Mutating a minibinder against a Fido domain protein

The starting design is a helical minibinder of 91 residues, set against a Fido domain-containing protein. All structures and outcomes here are computed, not measured, and real binding may differ.

Target: MHSLTPEYLTALRFDGTQAATLRALGEYQGKQQLYAAQSPEALKGLRQIAVVESTESSNRLEGVVVAPSRLKSLVIRNAAPKSRSEQEIAGYRDALALIHESAAHMPFNEGVVLQLHTMLYRYMPQAGGRWKATNNDIIERHPDGTSRLRFQPVAAHLTPMAMADMTRHYATALDQHLADPLVLVPLAMLDFLCIHPFPDGNGRMSRLLTLLLLYHFDYAVGRYISLERIFEETKEGYYETLEASSQGWHQGQHDVKPWLDYFWGALLRAYREFEERVGTIERGRGSKGDRVRAEALGRTLPFSISEIEEACPGVSRDMVRLVLRAMKSEGLIESTGKGRGAKWRRTNQLGEK

Starting binder: SDEALERALRELSDEEVDRIIEARIDRAVRLIFEEPIPPLEQFAVFYFLNFAGEHGKSPALRERGDEMWVRLLEKYREGNEERRRRERERR

Co-folded model of the target and the binder:
Amino acid sequence: MHSLTPEYLTALRFDGTQAATLRALGEYQGKQQLYAAQSPEALKGLRQIAVVESTESSNRLEGVVVAPSRLKSLVIRNAAPKSRSEQEIAGYRDALALIHESAAHMPFNEGVVLQLHTMLYRYMPQAGGRWKATNNDIIERHPDGTSRLRFQPVAAHLTPMAMADMTRHYATALDQHLADPLVLVPLAMLDFLCIHPFPDGNGRMSRLLTLLLLYHFDYAVGRYISLERIFEETKEGYYETLEASSQGWHQGQHDVKPWLDYFWGALLRAYREFEERVGTIERGRGSKGDRVRAEALGRTLPFSISEIEEACPGVSRDMVRLVLRAMKSEGLIESTGKGRGAKWRRTNQLGEK
Amino acid sequence: SDEALERALRELSDEEVDRIIEARIDRAVRLIFEEPIPPLEQFAVFYFLNFAGEHGKSPALRERGDEMWVRLLEKYREGNEERRRRERERR
Repeated sequence: MHSLTPEYLTALRFDGTQAATLRALGEYQGKQQLYAAQSPEALKGLRQIAVVESTESSNRLEGVVVAPSRLKSLVIRNAAPKSRSEQEIAGYRDALALIHESAAHMPFNEGVVLQLHTMLYRYMPQAGGRWKATNNDIIERHPDGTSRLRFQPVAAHLTPMAMADMTRHYATALDQHLADPLVLVPLAMLDFLCIHPFPDGNGRMSRLLTLLLLYHFDYAVGRYISLERIFEETKEGYYETLEASSQGWHQGQHDVKPWLDYFWGALLRAYREFEERVGTIERGRGSKGDRVRAEALGRTLPFSISEIEEACPGVSRDMVRLVLRAMKSEGLIESTGKGRGAKWRRTNQLGEK
Repeated sequence: SDEALERALRELSDEEVDRIIEARIDRAVRLIFEEPIPPLEQFAVFYFLNFAGEHGKSPALRERGDEMWVRLLEKYREGNEERRRRERERR
């Protein structure tokens, strides 16, 4: 039963592409602290956007939406929820905040899983925090009224034992170093979803637990880039790879590679997005600005912004404009003309001898 | 800095605090909606607009900070969607 047994984990084999992906993720994880040393205000703003996107996307994957006009008030200002949809949003908001603030103090065990589900349902009339009492087959419904069985989870009467076994196998695999955390985390999510332990909220719980477990191993990108948004933007692959990797799961004859490849791809995309957003912050005033200054001061003839831009690959036109204006205010260069036809040149004050 | 701003706020009257915050909102609105800004500065503006909505002394100033935050999010999402559309078309 499960992707986390020693027998299953020690039999896993990965090809060269998968190894390269895991290496890239390790390099991104190692770089995270460089990004955290950049503009604190920009990083705080980015975290705020990530929390909004996480809360909105995870609920929208389950068909729960709120008006955009309510989003800031509900998610950032902790406004009291006014509807059932807002109650579900607010529960996710609170559970997510707990994980962001306290992940190091939240071990992966049955108690923490139940407590997170209690929090997810905090504002709902029905209490959370209890395993399912009846079977809860996963059914795909089609627009024409037909349906199919997508997956049959662990039966309700077996669910408490299955959850105990899963968390025990996870802890054993970690303690005995049977697989890398980047293998264990997505497999724990697959096994959780195959058990499907709650009457409702299993999808949102799996996404919350994904963040919790990633943070235990310092894969912190989810604090800045919403993984839930990425899952939603790629939801066809998300659902298809989970279904593909669930086939044969009850007999331990399933193939986890489709789900692992999807999960690593989503995490890699989150790190690429983070680097793109923070990289422009990291070097906006440093080496890029120094290259623009050097290029401008090295010219003896008048030059245009476009000429500097062409000479400084990887530096945006807006950055070139900013640096040239700063140099002008410092008295190093001067400009003539207006708008796009403006020319720039070194001042005679530098050349006077 | 945040620390310098927080220290100054503790030593000022409510009216003085609101004047300082309002001047920064006016600058942020101009940067977001009237002038091009570098993408890297946009996230710091999100933080400040939220700060204004949290620490503004008058209800009107707090509401203005929060309203501008929402409008900036809308602008941010529109820009991201346009960029993703262009990337798909290049493939």

The binder rests mainly on its third and fourth helices. Its Phe43, Phe46 and Tyr76 gather around target Ile49, while its Asn50 and Asp66 make polar contacts with target Lys72 and Arg77. Every mutation below is in the binder, and each trial builds on the running best, initially this design.

Trial 1. Binder Tyr47 lies against target Glu41 and Lys44, and binder Asn80 grazes target Arg277. Would Y47E/N80D be predicted to bind better or worse than the running best? Result: neither; about the same, so it is not kept. In a shifted pose, Glu47 retains the old contacts and hydrogen-bonds to target Gln48, while Asp80 forms a salt bridge with target Arg277. These gains may merely offset the loss of the ring.

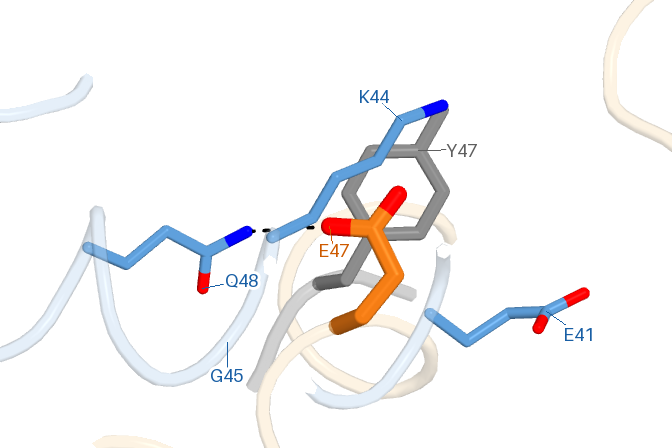
Y47E beside target Glu41, Lys44 and Gln48, with the old side chain gray, the new one orange and target residues blue. Here and below, any dashes link polar atoms that lie close in one sampled model; the text follows the consensus of the predictions, so the two can differ.

Trial 2. Binder Leu73 brushes target Ile49 and Val52. Binder Arg84 pairs with target Glu233 but sits near the like-charged target Arg229. Is L73V/R84M a predicted improvement? Result: no, a step backward. The pose shifts, Val73 makes no lasting contact, and Met84 touches target Glu233 and Arg269 without a charge to offer. The shorter reach at 73 or the lost salt bridge could be responsible.

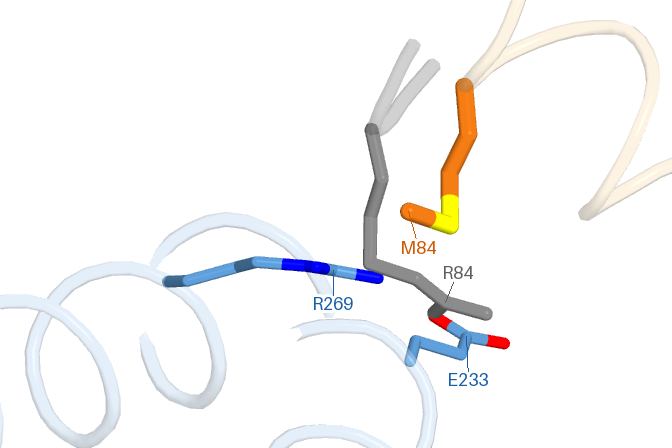
R84M with target Glu233 and Arg269.

Trial 3. Binder Tyr47 meets target Glu41 and Lys44, binder Gly53 skims target Arg77, and binder Asp66 pairs with target Lys72 and Arg77. How does Y47F/G53A/D66E alter the modelled interaction? Result: it is diminished. Phe47 and Glu66 keep their partners and Ala53 adds little, but the pose moves and binder Asn50 loses its hydrogen bonds to target Arg77. Extra bulk at 53 or 66 may disturb this polar cluster.

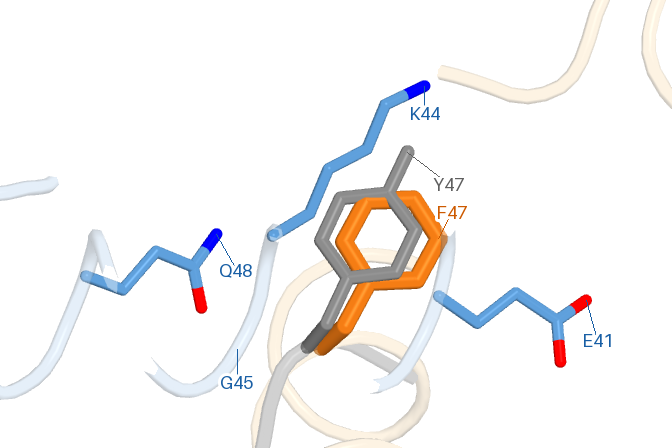
Y47F with target Glu41, Lys44 and Gln48.

Trial 4. Binder Leu40 rests on target Thr280 and Ile281, while binder Phe51 has no regular partner. Is L40I/F51Y expected to bind better, worse or the same? Result: the same, and the starting design stays. Ile40 meets target Gln38, Ala42 and Val278 instead, and Tyr51 remains out of contact. Position 40 seems to accept either hydrophobic shape.

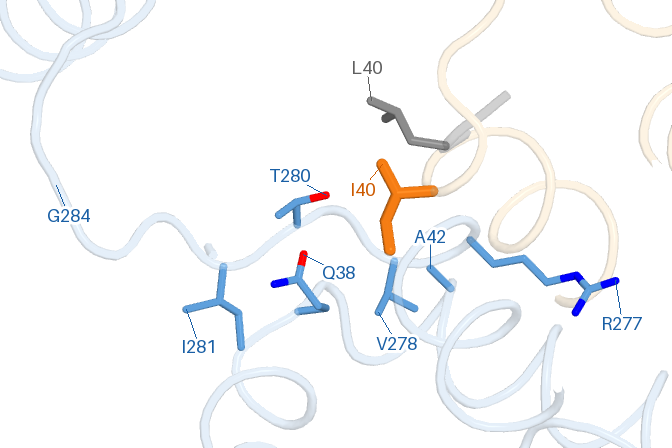
L40I amid target Gln38, Ala42, Val278, Thr280 and Ile281.

Trial 5. Binder Asp2 forms a salt bridge with target Lys44. Binder Tyr76 covers target Ile49 and hydrogen-bonds to target Arg277. Would D2N/Y76R bind better or worse in the model? Result: worse than the running best. In the altered pose, Asn2 only grazes target Glu41, and Arg76 leaves target Ile49 and puts positive charge near target Arg277. Both the lost pairing and the repulsion are plausible costs.

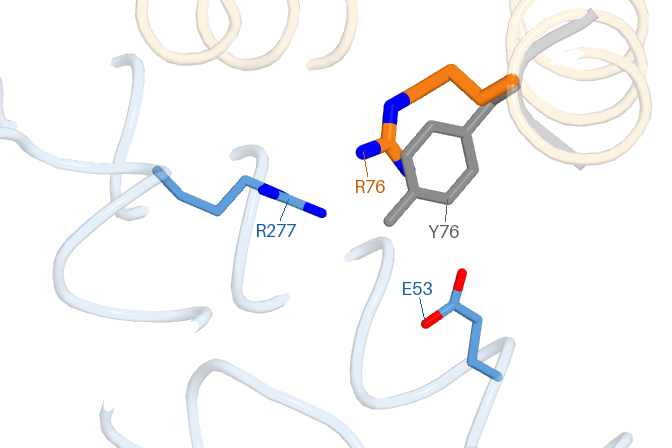
Y76R with target Glu53 and Arg277.

Trial 6. Binder Leu40 touches target Thr280 and Ile281, binder Ala44 touches target Glu41, and binder Asn50 hydrogen-bonds to target Lys72 and Arg77. Does L40I/A44K/N50F improve predicted binding? Result: no, it falls behind. Ile40 contacts only target Ala42, and Lys44 meets target Glu41 and Ala42 without a salt bridge. Phe50 lies against target Gln48, Ile76 and Arg77, keeping the backbone hydrogen bond but losing those of the side chain. Since L40I was tolerated in trial 4, suspicion falls on the other mutations.

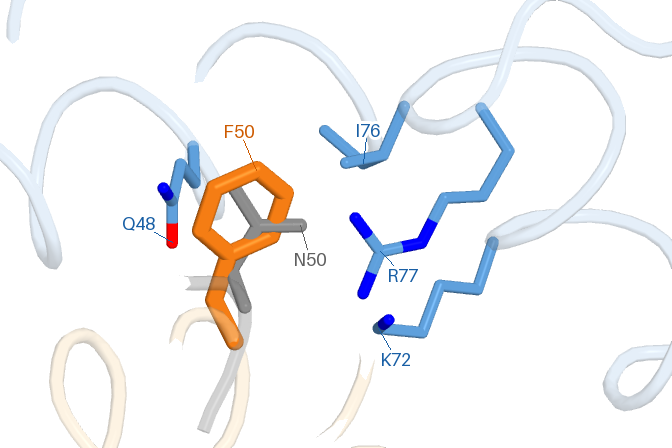
N50F among target Gln48, Lys72, Ile76 and Arg77.

Trial 7. Binder Leu12, in a loop, has no steady hold on the target, and binder Arg77 forms a salt bridge with target Glu56. What does L12K/R77Y do to the computed interaction? Result: it is enhanced, and this becomes the running best. Lys12 makes no contact, while Tyr77 both lies against target Glu56 and hydrogen-bonds to it. The pose shifts, bringing binder Leu40 and Ala44 onto target Ala42. A ring with a hydroxyl may suit this site better than a flexible charge, though neither mutation is tested alone.

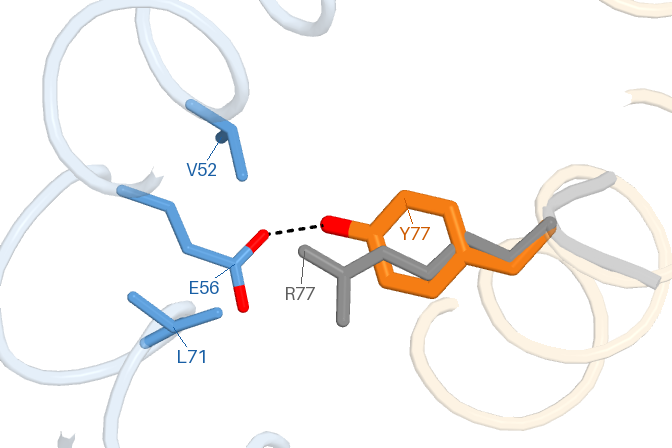
R77Y with target Val52, Glu56 and Leu71.

Trial 8. Binder Leu40 now nestles among target Gln38, Ala42 and Val278. Binder Phe43 spans target Ala42, Gly45, Leu46, Ile49 and Arg277, and binder Glu54 pairs with target Arg77. Is L40S/F43I/E54D predicted to be better, worse or the same? Result: far worse. The binder cannot be placed reliably, so its new contacts are unknown. Shrinking Leu40 and Phe43 probably hollows out the hydrophobic center, although the shorter acid at 54 may contribute.

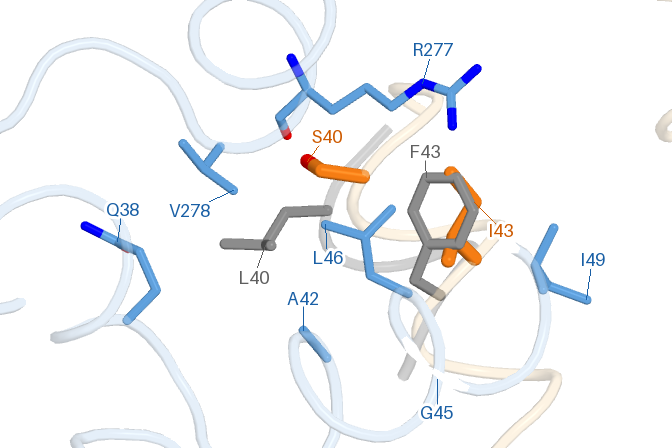
L40S and F43I laid onto the earlier pose, near target Ala42, Leu46, Ile49, Arg277 and Val278.

Trial 9. Binder Tyr47 still lies along target Glu41 and Lys44, and binder Gly53 just reaches target Arg77. Should Y47H/G53E bind better or worse, by prediction? Result: worse. His47 keeps the same neighbors, and Glu53 gains a salt bridge with target Arg77. However, binder Asn50 loses its hydrogen bond to target Lys72, and binder Trp69 leaves target Val52. As in trial 3, a side chain at 53 may unsettle nearby contacts, but both trials also change Tyr47.

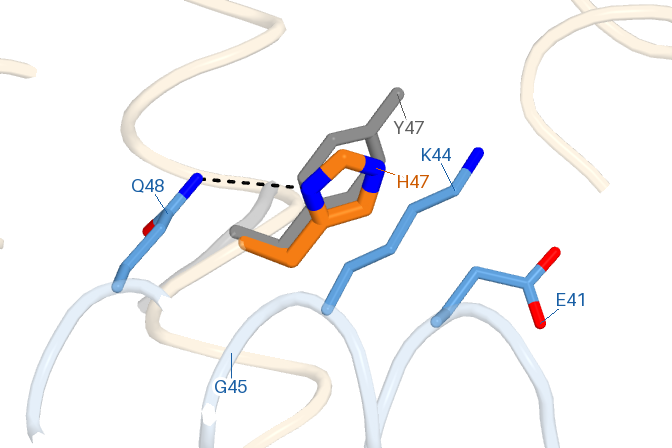
Y47H with target Glu41, Lys44 and Gln48.

Trial 10. Binder Phe46 touches target Ile49, binder Asp66 pairs with target Lys72 and Arg77, and binder Arg84 leans on target Glu233. Is F46W/D66E/R84Q an improvement in the model? Result: no, a large step backward. Trp46 and Gln84 retain their partners, and Glu66 keeps its salt bridges, losing only its packing against target Lys72. Such modest contact changes do not explain so large a drop.

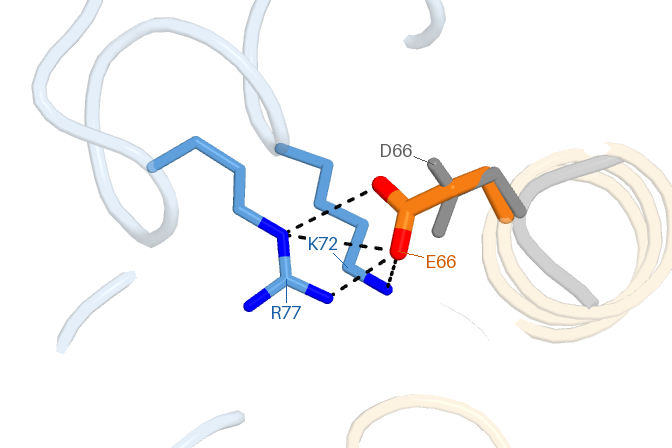
D66E with target Lys72 and Arg77.

Trial 11. Binder Glu35 in a loop, Gln42 in the third helix and Lys75 in the fourth all lack stable target contacts. How does E35L/Q42V/K75L affect the predicted interaction? Result: it is greatly enhanced, giving a new running best. The new side chains also make no lasting contact, but the pose shifts: binder Ile37 gains target Glu273 and Glu276, and the backbone of binder Ser1 hydrogen-bonds to target Glu41. The effect looks indirect, perhaps through firmer packing within the binder, and cannot be assigned to one mutation.

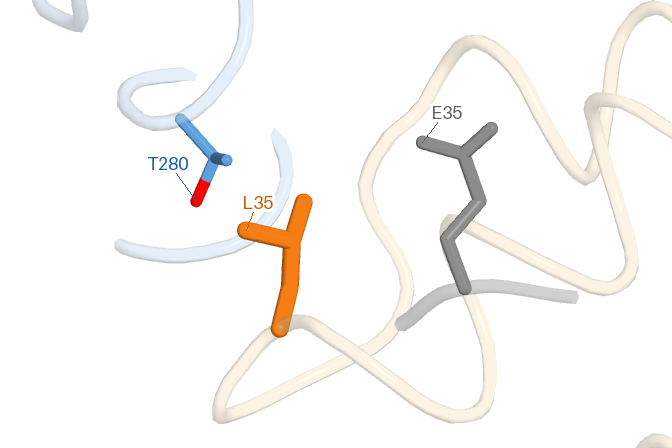
E35L with target Thr280.

Trial 12. Binder Glu41 now rests on target Ile281 and pairs with target Arg291, while binder Phe46 touches target Ile49. Is E41R/F46W computed to bind better, worse or the same? Result: far worse. Arg41 loses both partners, Trp46 stays on target Ile49, and the pose moves, taking binder Ile37 off the target. Reversing the charge near target Arg291 is a likely cost. F46W also appears in the steep drop of trial 10, so its bulk is suspect too.

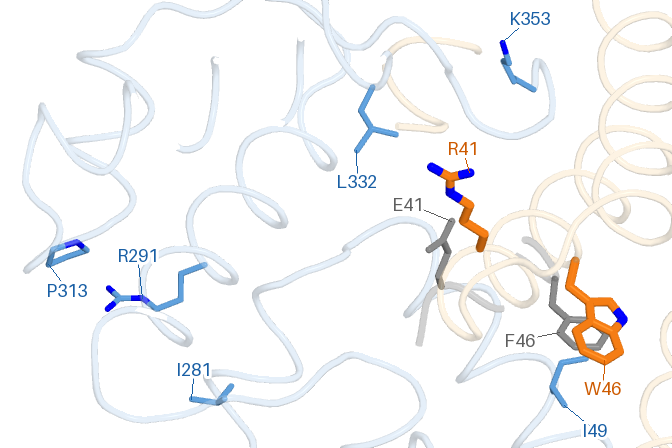
E41R and F46W with target Ile49, Ile281 and Arg291.

Trial 13. Binder Ile37 lies against target Glu273, Glu276 and Arg277, and binder Glu74 touches target Pro68. Binder Tyr76 contacts target Ile49 and hydrogen-bonds to target Glu53 and Arg277. Would I37R/E74A/Y76H be expected to bind better or worse? Result: worse than the running best. Arg37 forms salt bridges with target Glu273 and Glu276 but nears target Arg269. Ala74 loses contact, His76 keeps only the bond to target Glu53, and binder Pro38 loses its backbone bond to target Arg277. The new charge pairs apparently fail to repay these losses.

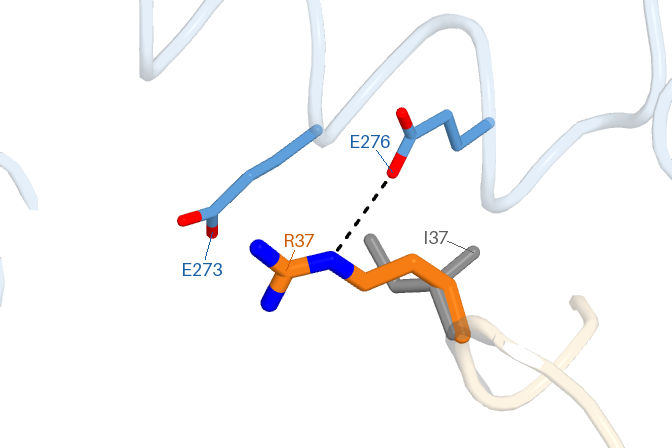
I37R with target Glu273 and Glu276.

The best design overall comes from trial 11. It carries L12K/E35L/Q42V/K75L/R77Y and is predicted to bind far better than the start, with a confidently modelled interface.

Final binder: SDEALERALREKSDEEVDRIIEARIDRAVRLIFELPIPPLEVFAVFYFLNFAGEHGKSPALRERGDEMWVRLLELYYEGNEERRRRERERR

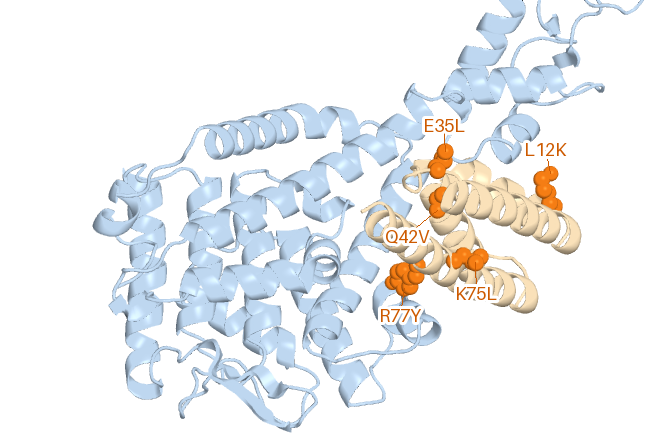
The final complex, target pale blue and binder pale orange, with side chains that differ from the start as orange spheres.

Because the mutations come in groups, the lessons for single positions are inferences. The predictions favor a hydrophobic center: leucine or isoleucine at binder position 40 by target Ala42 and Val278, and binder Phe43, Phe46 and Trp69 around target Ile49. They favor tyrosine at 76 and 77, combining packing with hydrogen bonds to target Glu53, Arg277 and Glu56. Around the edge, they favor binder Asn50 and Asp66 facing target Lys72 and Arg77, binder Glu41 facing target Arg291, and binder Asp2 and Arg84 facing target Lys44 and Glu233, respectively. Hydrophobic residues at 35, 42 and 75 are favored as a set, without touching the target directly.

The predictions argue against shrinking the central side chains, tryptophan at 46, added bulk at 50 or 53, and positive charge near the target's arginines. A new salt bridge is no assurance of better predicted binding when existing packing and hydrogen bonds are lost along the way.